The target is a bacterial toxin: MIYRANKPEEAIKSQINKEKHGIDFVDAQNLWRDENALIIPANIVDEEIRYALISKFQNKCYIAIFTLRSDIYRIISVRRCRKNEEKNYEKDNGPRV

The starting binder, a nanobody (both chains numbered sequentially): QVQLVESGGGLVQAGGSLRLSCAASRRNSGLLLMAWFRQAPGKEREFVAKINALGGTTTYGDSVKGRFTISRDNAEYLVYLQMDSLKPEDTAVYYCAALRYVVFNSRPSTYAYWGQGTQVTVSS

Computed backbone of the complex, before any changes:
């Protein structure tokens, strides 16, 4: 899984995310290394399925919204978990659907 | 309720190959993670392989890496386990399991849906 910073628009989005939420997309790649993480479906935008990764990095819970293009995960945003999202991580249950 | 049905088990000689299939009873059941587990007589259920519906990311148990291949049909809810270079130690009941989300661990207790299993017997 690779974040690609060679496109200017992706680097701008990553910096905005860092200013808003305290984590850039480079550091957010570490969220995929947590064996206790989970991925759930989030929504569909313009015929593209978006997913939510709930994971921990440096003992903090984050939720990353991403999509898949050409077998590459593309991070859209990442923020701290809300209580219900952190509970899903801790229980390994995922959302009730 | 989603039901999983395994097929393709049987008797095969060591060094041989076998292909297992797992089908969900409902098309488009929202299953994001499908996995194979196996249980040999007198042993605990063991993780074999899993595949997600996102990018088709696969994970294998150490005992089967390089010999087994999990795959899925993108248009269907079918999952396959291709088992090559079979050994007598691979003899087990093979179970298909699934979730409506992806977990990164390999614990069987996490999985919500299970098939009834298919027997694979590898003779010397």
């Amino acid at each position: 899984m690779i974040y690609r910073a060679n496109k200017p628009e992706e680097a701008i989005k990553s910096q905005i995310n860092k200013e808003k939420h305290g984590i850039d997309f480079v550091d957010a790649q570490n969220l995929w290394r947590d064996e206790n993480a989970l991925i759930i479906p989030a929504n569909i935008v313009d015929e593209e399925i978006r997913y939510a990764l709930i994971s921990k990095f440096q003992n903090k819970c984050y939720i990353a919204i991403f999509t898949l293009r050409s077998d590459i995960y593309r991070i859209i945003s990442v923020r701290r978990c809300r209580k219900n999202e952190e509970k899903n991580y801790e229980k390994d249950n995922g959302p009730r659907v | 309720q989603v039901q999983l049905v395994e097929s393709g088990g049987g008797l095969v000689q060591a060094g041989g190959s076998l292909r297992l299939s797992c089908a969900a009873s409902r098309r488009n059941s929202g299953l994001l993670l499908m996995a194979w587990f196996r249980q040999a007589p007198g042993k605990e259920r063991e993780f074999v392989a899993k595949i997600n519906a996102l990018g088709g990311t696969t994970t294998y148990g150490d005992s089967v890496k390089g010999r087994f291949t999990i795959s899925r049909d993108n248009a269907e809810y079918l999952v396959y386990l291709q088992m090559d270079s079979l050994k007598p130690e691979d003899t087990a009941v093979y179970y298909c399991a699934a979730l409506r989300y992806v977990v990164f661990n390999s614990r069987p207790s996490t999985y919500a849906y299970w098939g009834q299993g298919t027997q694979v017997t590898v003779s010397s």

Every structure and binding effect here is computed, not measured.

Should I expect A112D to leave binding to the toxin intact, or change it?

Result: Change it, much for the worse, the prediction says. The binder's Ala112, in CDR3, has no steady contact with the toxin, yet with aspartate there the nanobody cannot be placed reliably. The contacts do not explain this. The starting design remains the current lead.

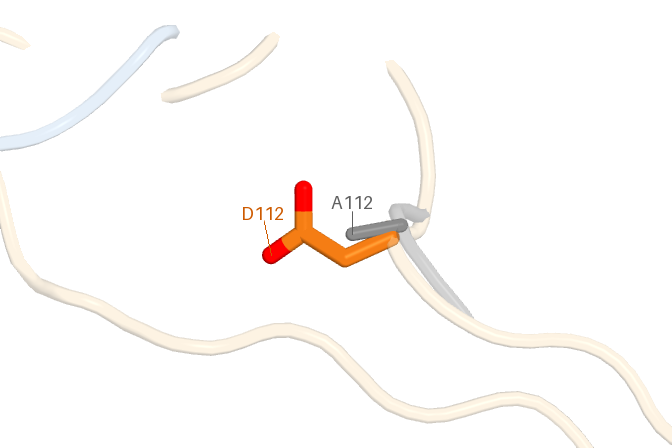
A112D on the earlier design's pose, with the old side chain gray and the new one orange; toxin residues, blue in the close-ups, are too distant to be drawn here. The close-ups each come from a single predicted structure, whose polar contacts are dashed; the text goes by what most predictions agree on, which may be fewer bonds.

Does V102P + F104R cost us anything in binding?

Result: Yes, much of the predicted binding is lost. In the binder's CDR3, Val102 and Phe104 form backbone-to-backbone hydrogen bonds with Ile39 and Ala37, respectively, of a toxin strand. Phe104 also rests against the toxin's Trp32, Glu35, Ala37, Ile39 and Leu53. The variant yields no convincing complex. Proline lacks a backbone NH and arginine brings charge to a largely hydrophobic patch, so either could be responsible.

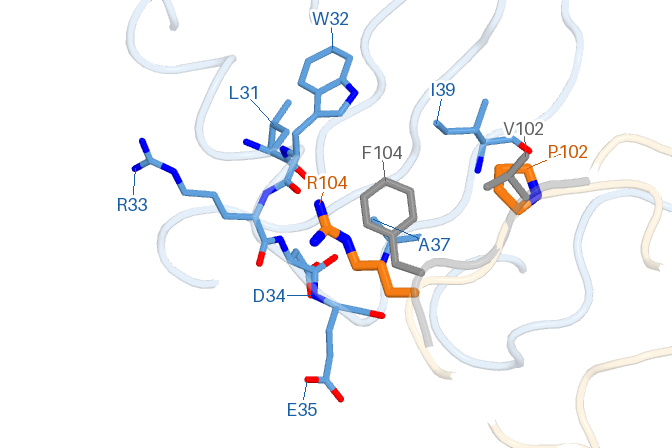
V102P + F104R on the earlier design's pose, with toxin residues including Trp32, Glu35, Ala37 and Ile39.

After R100E, does the nanobody bind more or less avidly?

Result: More avidly, by prediction. Binder position 100, in CDR3, only grazes the toxin's Pro41 before and after. The differences lie elsewhere: the binder's Tyr101 gains a hydrogen bond to the toxin's Asp92, and the binder's Arg107 gains one to the toxin's Asn93, while also nearing its like-charged Arg96. The charge reversal may act indirectly, by shifting how the loop sits. This variant becomes the current lead.

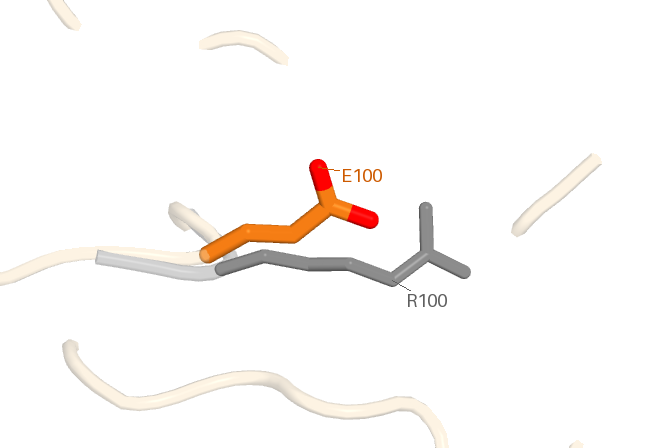
R100E, with no toxin residue near enough to be drawn.

Does L54I + Y101F help or hurt?

Result: It hurts predicted binding badly. The binder's Leu54, in CDR2, lies against the toxin's Ile39, Tyr51 and Phe66. The binder's Tyr101 contacts the toxin's Leu38, Ile40 and Asp92, hydrogen bonding to the last. One change moves a side-chain branch and the other removes a hydroxyl. Together they leave no dependable binding mode, and this variant alone cannot separate them.

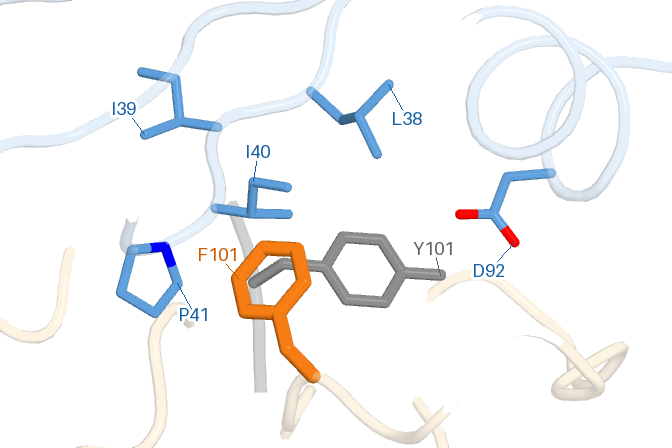
Y101F on the earlier design's pose, with the toxin's Leu38, Ile39, Ile40, Pro41 and Asp92.

Should I expect Y101P to leave binding intact, or change it?

Result: Change it, with a large predicted loss. Proline cannot reproduce the reach of the binder's Tyr101 across the toxin's Leu38 and Ile40, or its hydrogen bond to the toxin's Asp92. It may also distort CDR3 just before the loop pairs with the toxin strand. No reliable complex emerges.

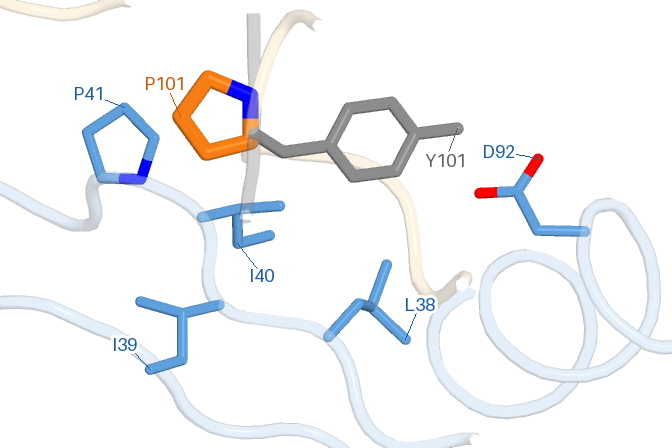
Y101P on the earlier design's pose, with the toxin's Leu38, Ile39, Ile40, Pro41 and Asp92.

Does V102G cost us anything in binding?

Result: Yes, predicted binding falls steeply. The binder's Val102 both touches the toxin's Ile39 and bonds to its backbone, whereas the glycine variant has no clear placement. Glycine could still make that bond in principle, so the lost side chain or a floppier loop is the likelier cause.

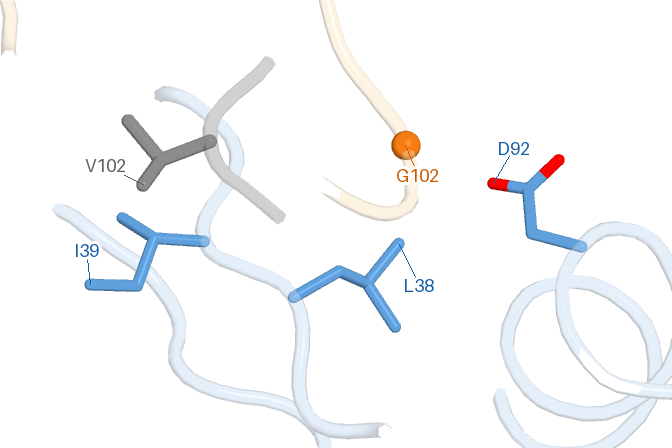
V102G on the earlier design's pose, with the toxin's Leu38, Ile39 and Asp92.

After V102Y + R107I, does the nanobody bind more or less avidly?

Result: Far less avidly, as modelled. Tyrosine puts a bulky ring where the binder's Val102 meets the toxin's Ile39. Isoleucine has no polar side chain to replace the hydrogen bond from the binder's Arg107 to the toxin's Asn93. Either might upset CDR3, but the complex is too uncertain to show new contacts.

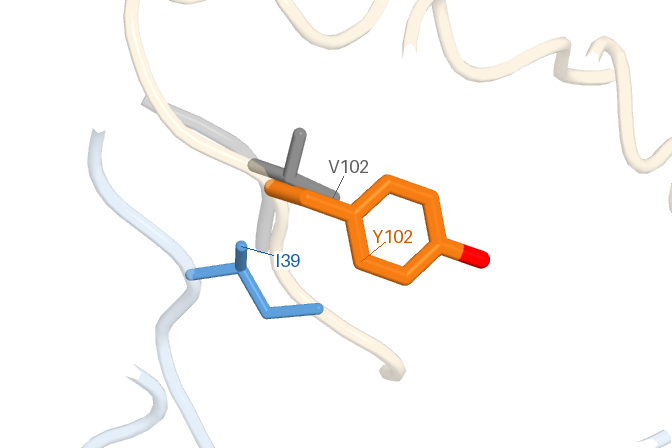
V102Y, with the toxin's Ile39.

Does L54F + Y101D help or hurt?

Result: It is predicted to hurt greatly. Phenylalanine may crowd the toxin's Ile39, Tyr51 and Phe66, where the binder's Leu54 sits. Aspartate at binder position 101 takes the ring away from the toxin's Leu38 and Ile40 and could repel its Asp92. With no trustworthy complex, both remain conjectures.

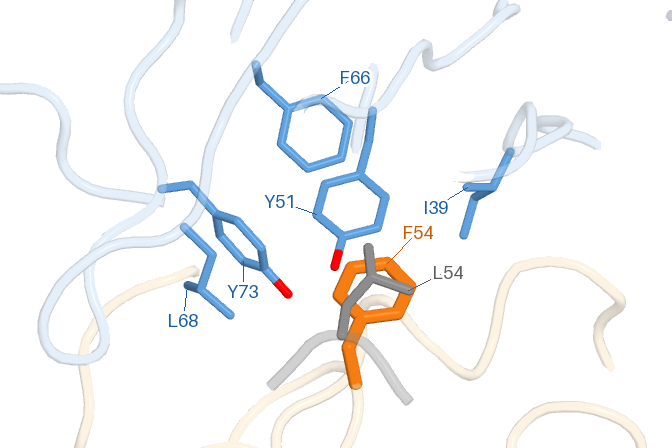
L54F, with the toxin's Ile39, Tyr51, Phe66, Leu68 and Tyr73.

Should I expect L54I on its own to leave binding intact, or change it?

Result: Change it, for the better, the prediction says. The binder's Ile54 keeps leucine's contacts with the toxin's Ile39 and Tyr51 and trades Phe66 for Tyr73, suggesting that its shape suits this hydrophobic surface. The binder's Arg107 also no longer sits close to the toxin's Arg96. Since this variant differs from L54I + Y101F only by the hydroxyl of Tyr101, that group looks important, probably for its hydrogen bond. L54I joins R100E in the current lead.

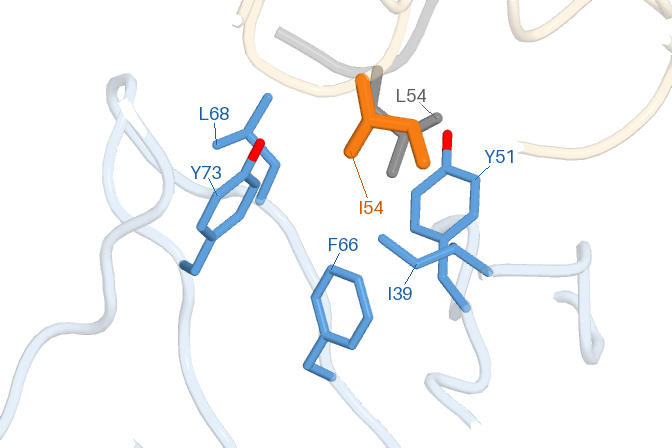
L54I, with the toxin's Ile39, Tyr51, Phe66, Leu68 and Tyr73.

Does G55A + T110A cost us anything in binding?

Result: No, it gains predicted binding. In the binder's CDR2, Gly55 only brushes the toxin's Leu68 and Tyr73, while Ala55 settles against both. In CDR3, Thr110 skims the toxin's Asp92, and Ala110 makes no lasting contact. The added methyl at position 55 is a plausible source of the gain, but neither change is tested alone. Both enter the current lead.

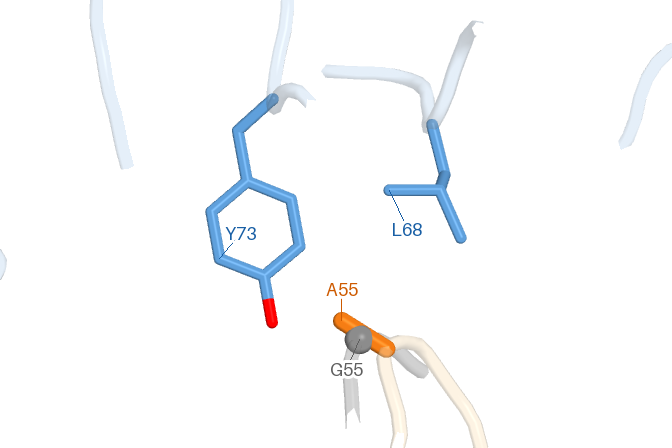
G55A, with the toxin's Leu68 and Tyr73.

After V103R + F104Q, does the nanobody bind more or less avidly?

Result: Much less avidly, by prediction. The binder's Val103, in CDR3, hardly meets the toxin, whereas Arg103 lies against the toxin's Leu38 and hydrogen bonds to its backbone at Asn36, Asn88, Tyr89 and Lys91. The binder's Gln104, however, keeps only the toxin's Glu35 from phenylalanine's broad footprint and loses the backbone bond to Ala37. The binder's Arg107 also lets go of the toxin's Asn93. The new polar bonds apparently cannot make up for these losses.

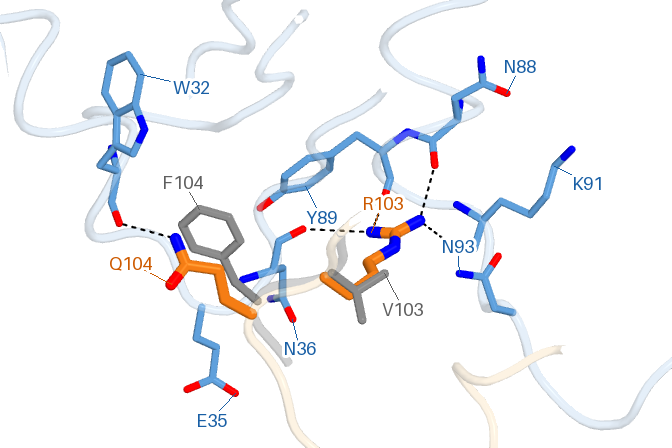
V103R + F104Q, with the toxin's Trp32, Glu35, Asn36, Asn88, Tyr89, Lys91 and Asn93.

Does E100L + F104N help or hurt?

Result: It hurts computed binding severely. Leucine replaces the binder's Glu100, which was favored over arginine despite scant contact with the toxin's Pro41. Small, polar asparagine seems a poor substitute for the binder's Phe104 against the toxin's Trp32, Ile39 and Leu53. No credible complex results, and the two effects cannot be separated.

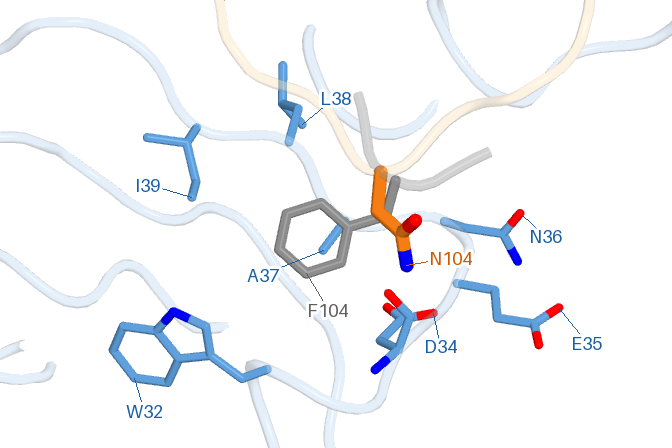
F104N on the earlier design's pose, with toxin residues including Trp32, Glu35, Ala37 and Ile39.

Should I expect P108F to leave binding intact, or change it?

Result: Change it, with predicted binding far worse. The binder's Pro108, in CDR3, has no persistent contact with the toxin, so lost contacts do not explain why the variant lacks a clear binding mode. Proline may help hold the loop's shape, or phenylalanine may be too bulky here.

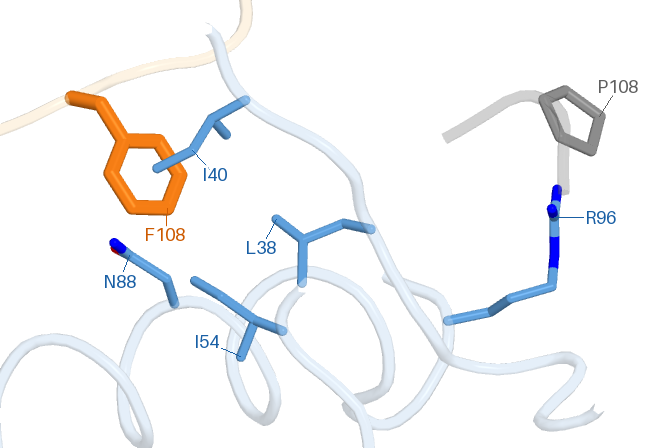
P108F on the earlier design's pose, with the toxin's Leu38, Ile40, Ile54, Asn88 and Arg96.

Does Y101K cost us anything in binding?

Result: Yes, the predicted cost is large. The binder's Tyr101 covers the toxin's Leu38 and Ile40 and hydrogen bonds to its Asp92. Lysine could in principle pair with that aspartate, yet no well-defined complex appears. A flexible, charged chain probably cannot replace the ring on the two hydrophobic residues.

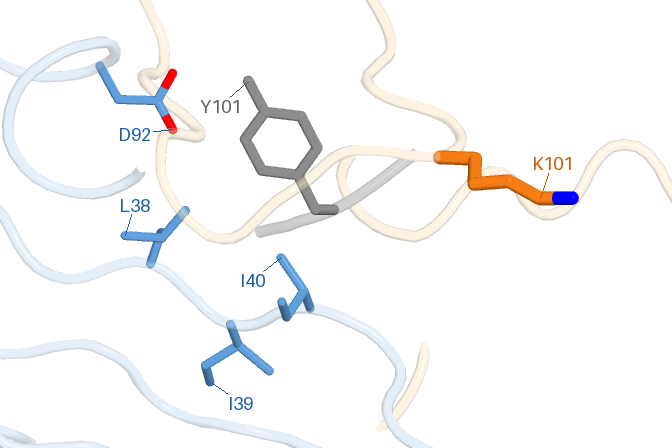
Y101K on the earlier design's pose, with the toxin's Leu38, Ile39, Ile40 and Asp92.

After T57F + V102I, does the nanobody bind more or less avidly?

Result: Less avidly, as modelled. In the binder's CDR2, Phe57 leans on the toxin's Tyr73, which Thr57 scarcely reaches. In the current lead, Val102 holds the toxin's Ile39 through the backbone bond alone, and Ile102 keeps that bond and adds packing. The contacts therefore do not explain the decline, and neither change is kept.

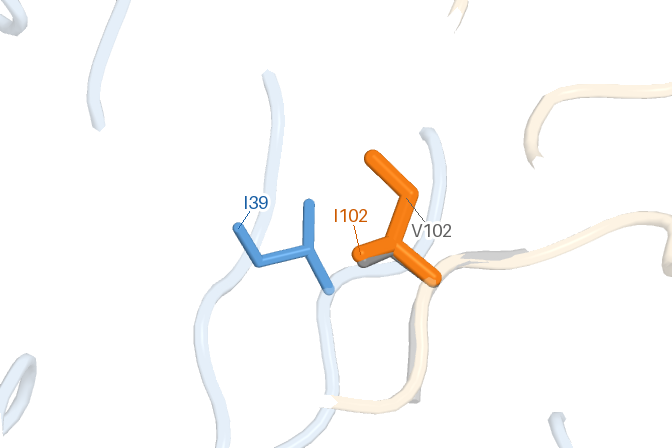
V102I, with the toxin's Ile39.

Does F104S + A112D help or hurt?

Result: It hurts, and the predicted loss is large. Serine is probably too small and polar to stand in for the binder's Phe104 against the toxin's Trp32, Ile39 and Leu53, and the variant cannot be placed with confidence. But A112D, at a position without steady contact, was already very damaging alone in the starting design, so serine cannot be singled out.

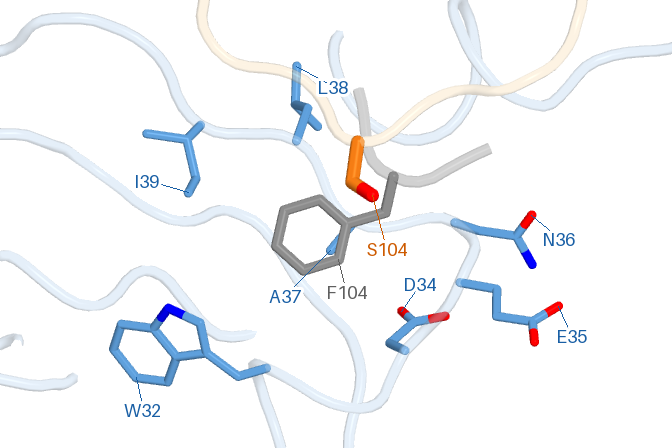
F104S on the earlier design's pose, with toxin residues including Trp32, Glu35, Ala37 and Ile39.

Should I expect V102L to leave binding intact, or change it?

Result: Change it, much for the worse, by prediction. The binder's Val102 pairs with the backbone of the toxin's Ile39, while leucine gives no reliable complex. Both are hydrophobic, but valine is smaller and branches next to the backbone, which favors an extended strand. Shape probably matters here more than hydrophobicity alone.

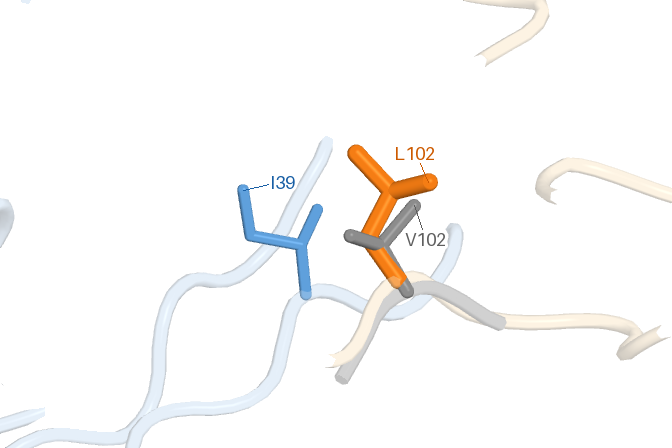
V102L, with the toxin's Ile39.

Does F104G + R107K cost us anything in binding?

Result: Yes, computed binding drops sharply. Glycine removes the whole ring of the binder's Phe104 from the patch around the toxin's Trp32. Lysine keeps the charge of the binder's Arg107 but may not reproduce its hydrogen bonds to the toxin's Asn93 and Asp92 backbone. The variant has no convincing placement, and either change could contribute.

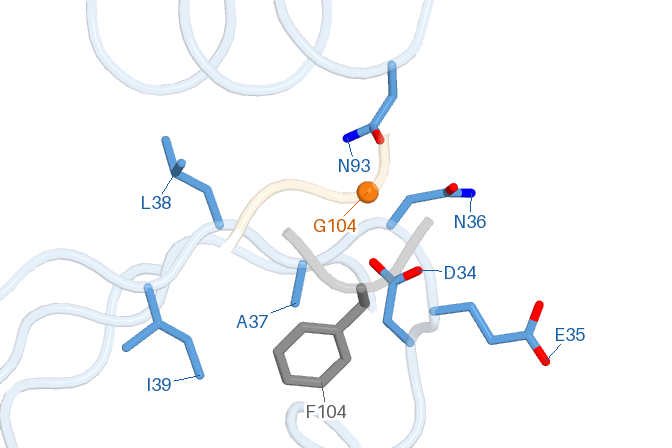
F104G, with toxin residues including Glu35, Ala37, Ile39 and Asn93.

Which design comes out best overall?

The best carries L54I + G55A + R100E + T110A. It is predicted to bind far better than the starting design, and its interface is modelled with confidence.

Its sequence: QVQLVESGGGLVQAGGSLRLSCAASRRNSGLLLMAWFRQAPGKEREFVAKINAIAGTTTYGDSVKGRFTISRDNAEYLVYLQMDSLKPEDTAVYYCAALEYVVFNSRPSAYAYWGQGTQVTVSS

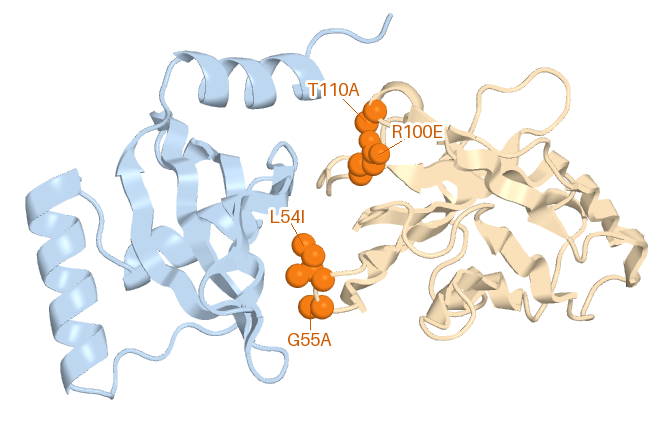
The whole final complex, with the toxin pale blue, the nanobody pale orange and the side chains that differ from the start as orange spheres.

What does this toxin want from a binder?

The predictions favor a CDR3 that runs along the toxin's strand and adjoining loop, with the binder's Val102, Phe104 and Asn105 bonding backbone to backbone with the toxin's Ile39, Ala37 and Glu35. Valine does better at position 102 than glycine or leucine. Binder position 101 favors tyrosine, with a ring for the toxin's Leu38 and Ile40 and a hydroxyl for its Asp92. Position 104 appears to need a large hydrophobic ring, although it is never changed alone. The same caveat applies to the binder's Arg107, which hydrogen bonds to the toxin's helical Asp92 and Asn93.

Around this core, the predictions favor compact hydrophobic side chains on the binder: Ile54 against the toxin's Ile39, Tyr51 and Tyr73, and Ala55, introduced together with Ala110, against its Leu68 and Tyr73. The binder's Leu32, in CDR1, stays on the toxin's Pro41, and glutamate is preferred to arginine at binder position 100.

The predictions argue against replacing the binder's Tyr101, even with phenylalanine, and against small, polar or charged residues at 104. They also disfavor A112D and P108F, so a CDR3 position with no steady toxin contact is not necessarily free to change.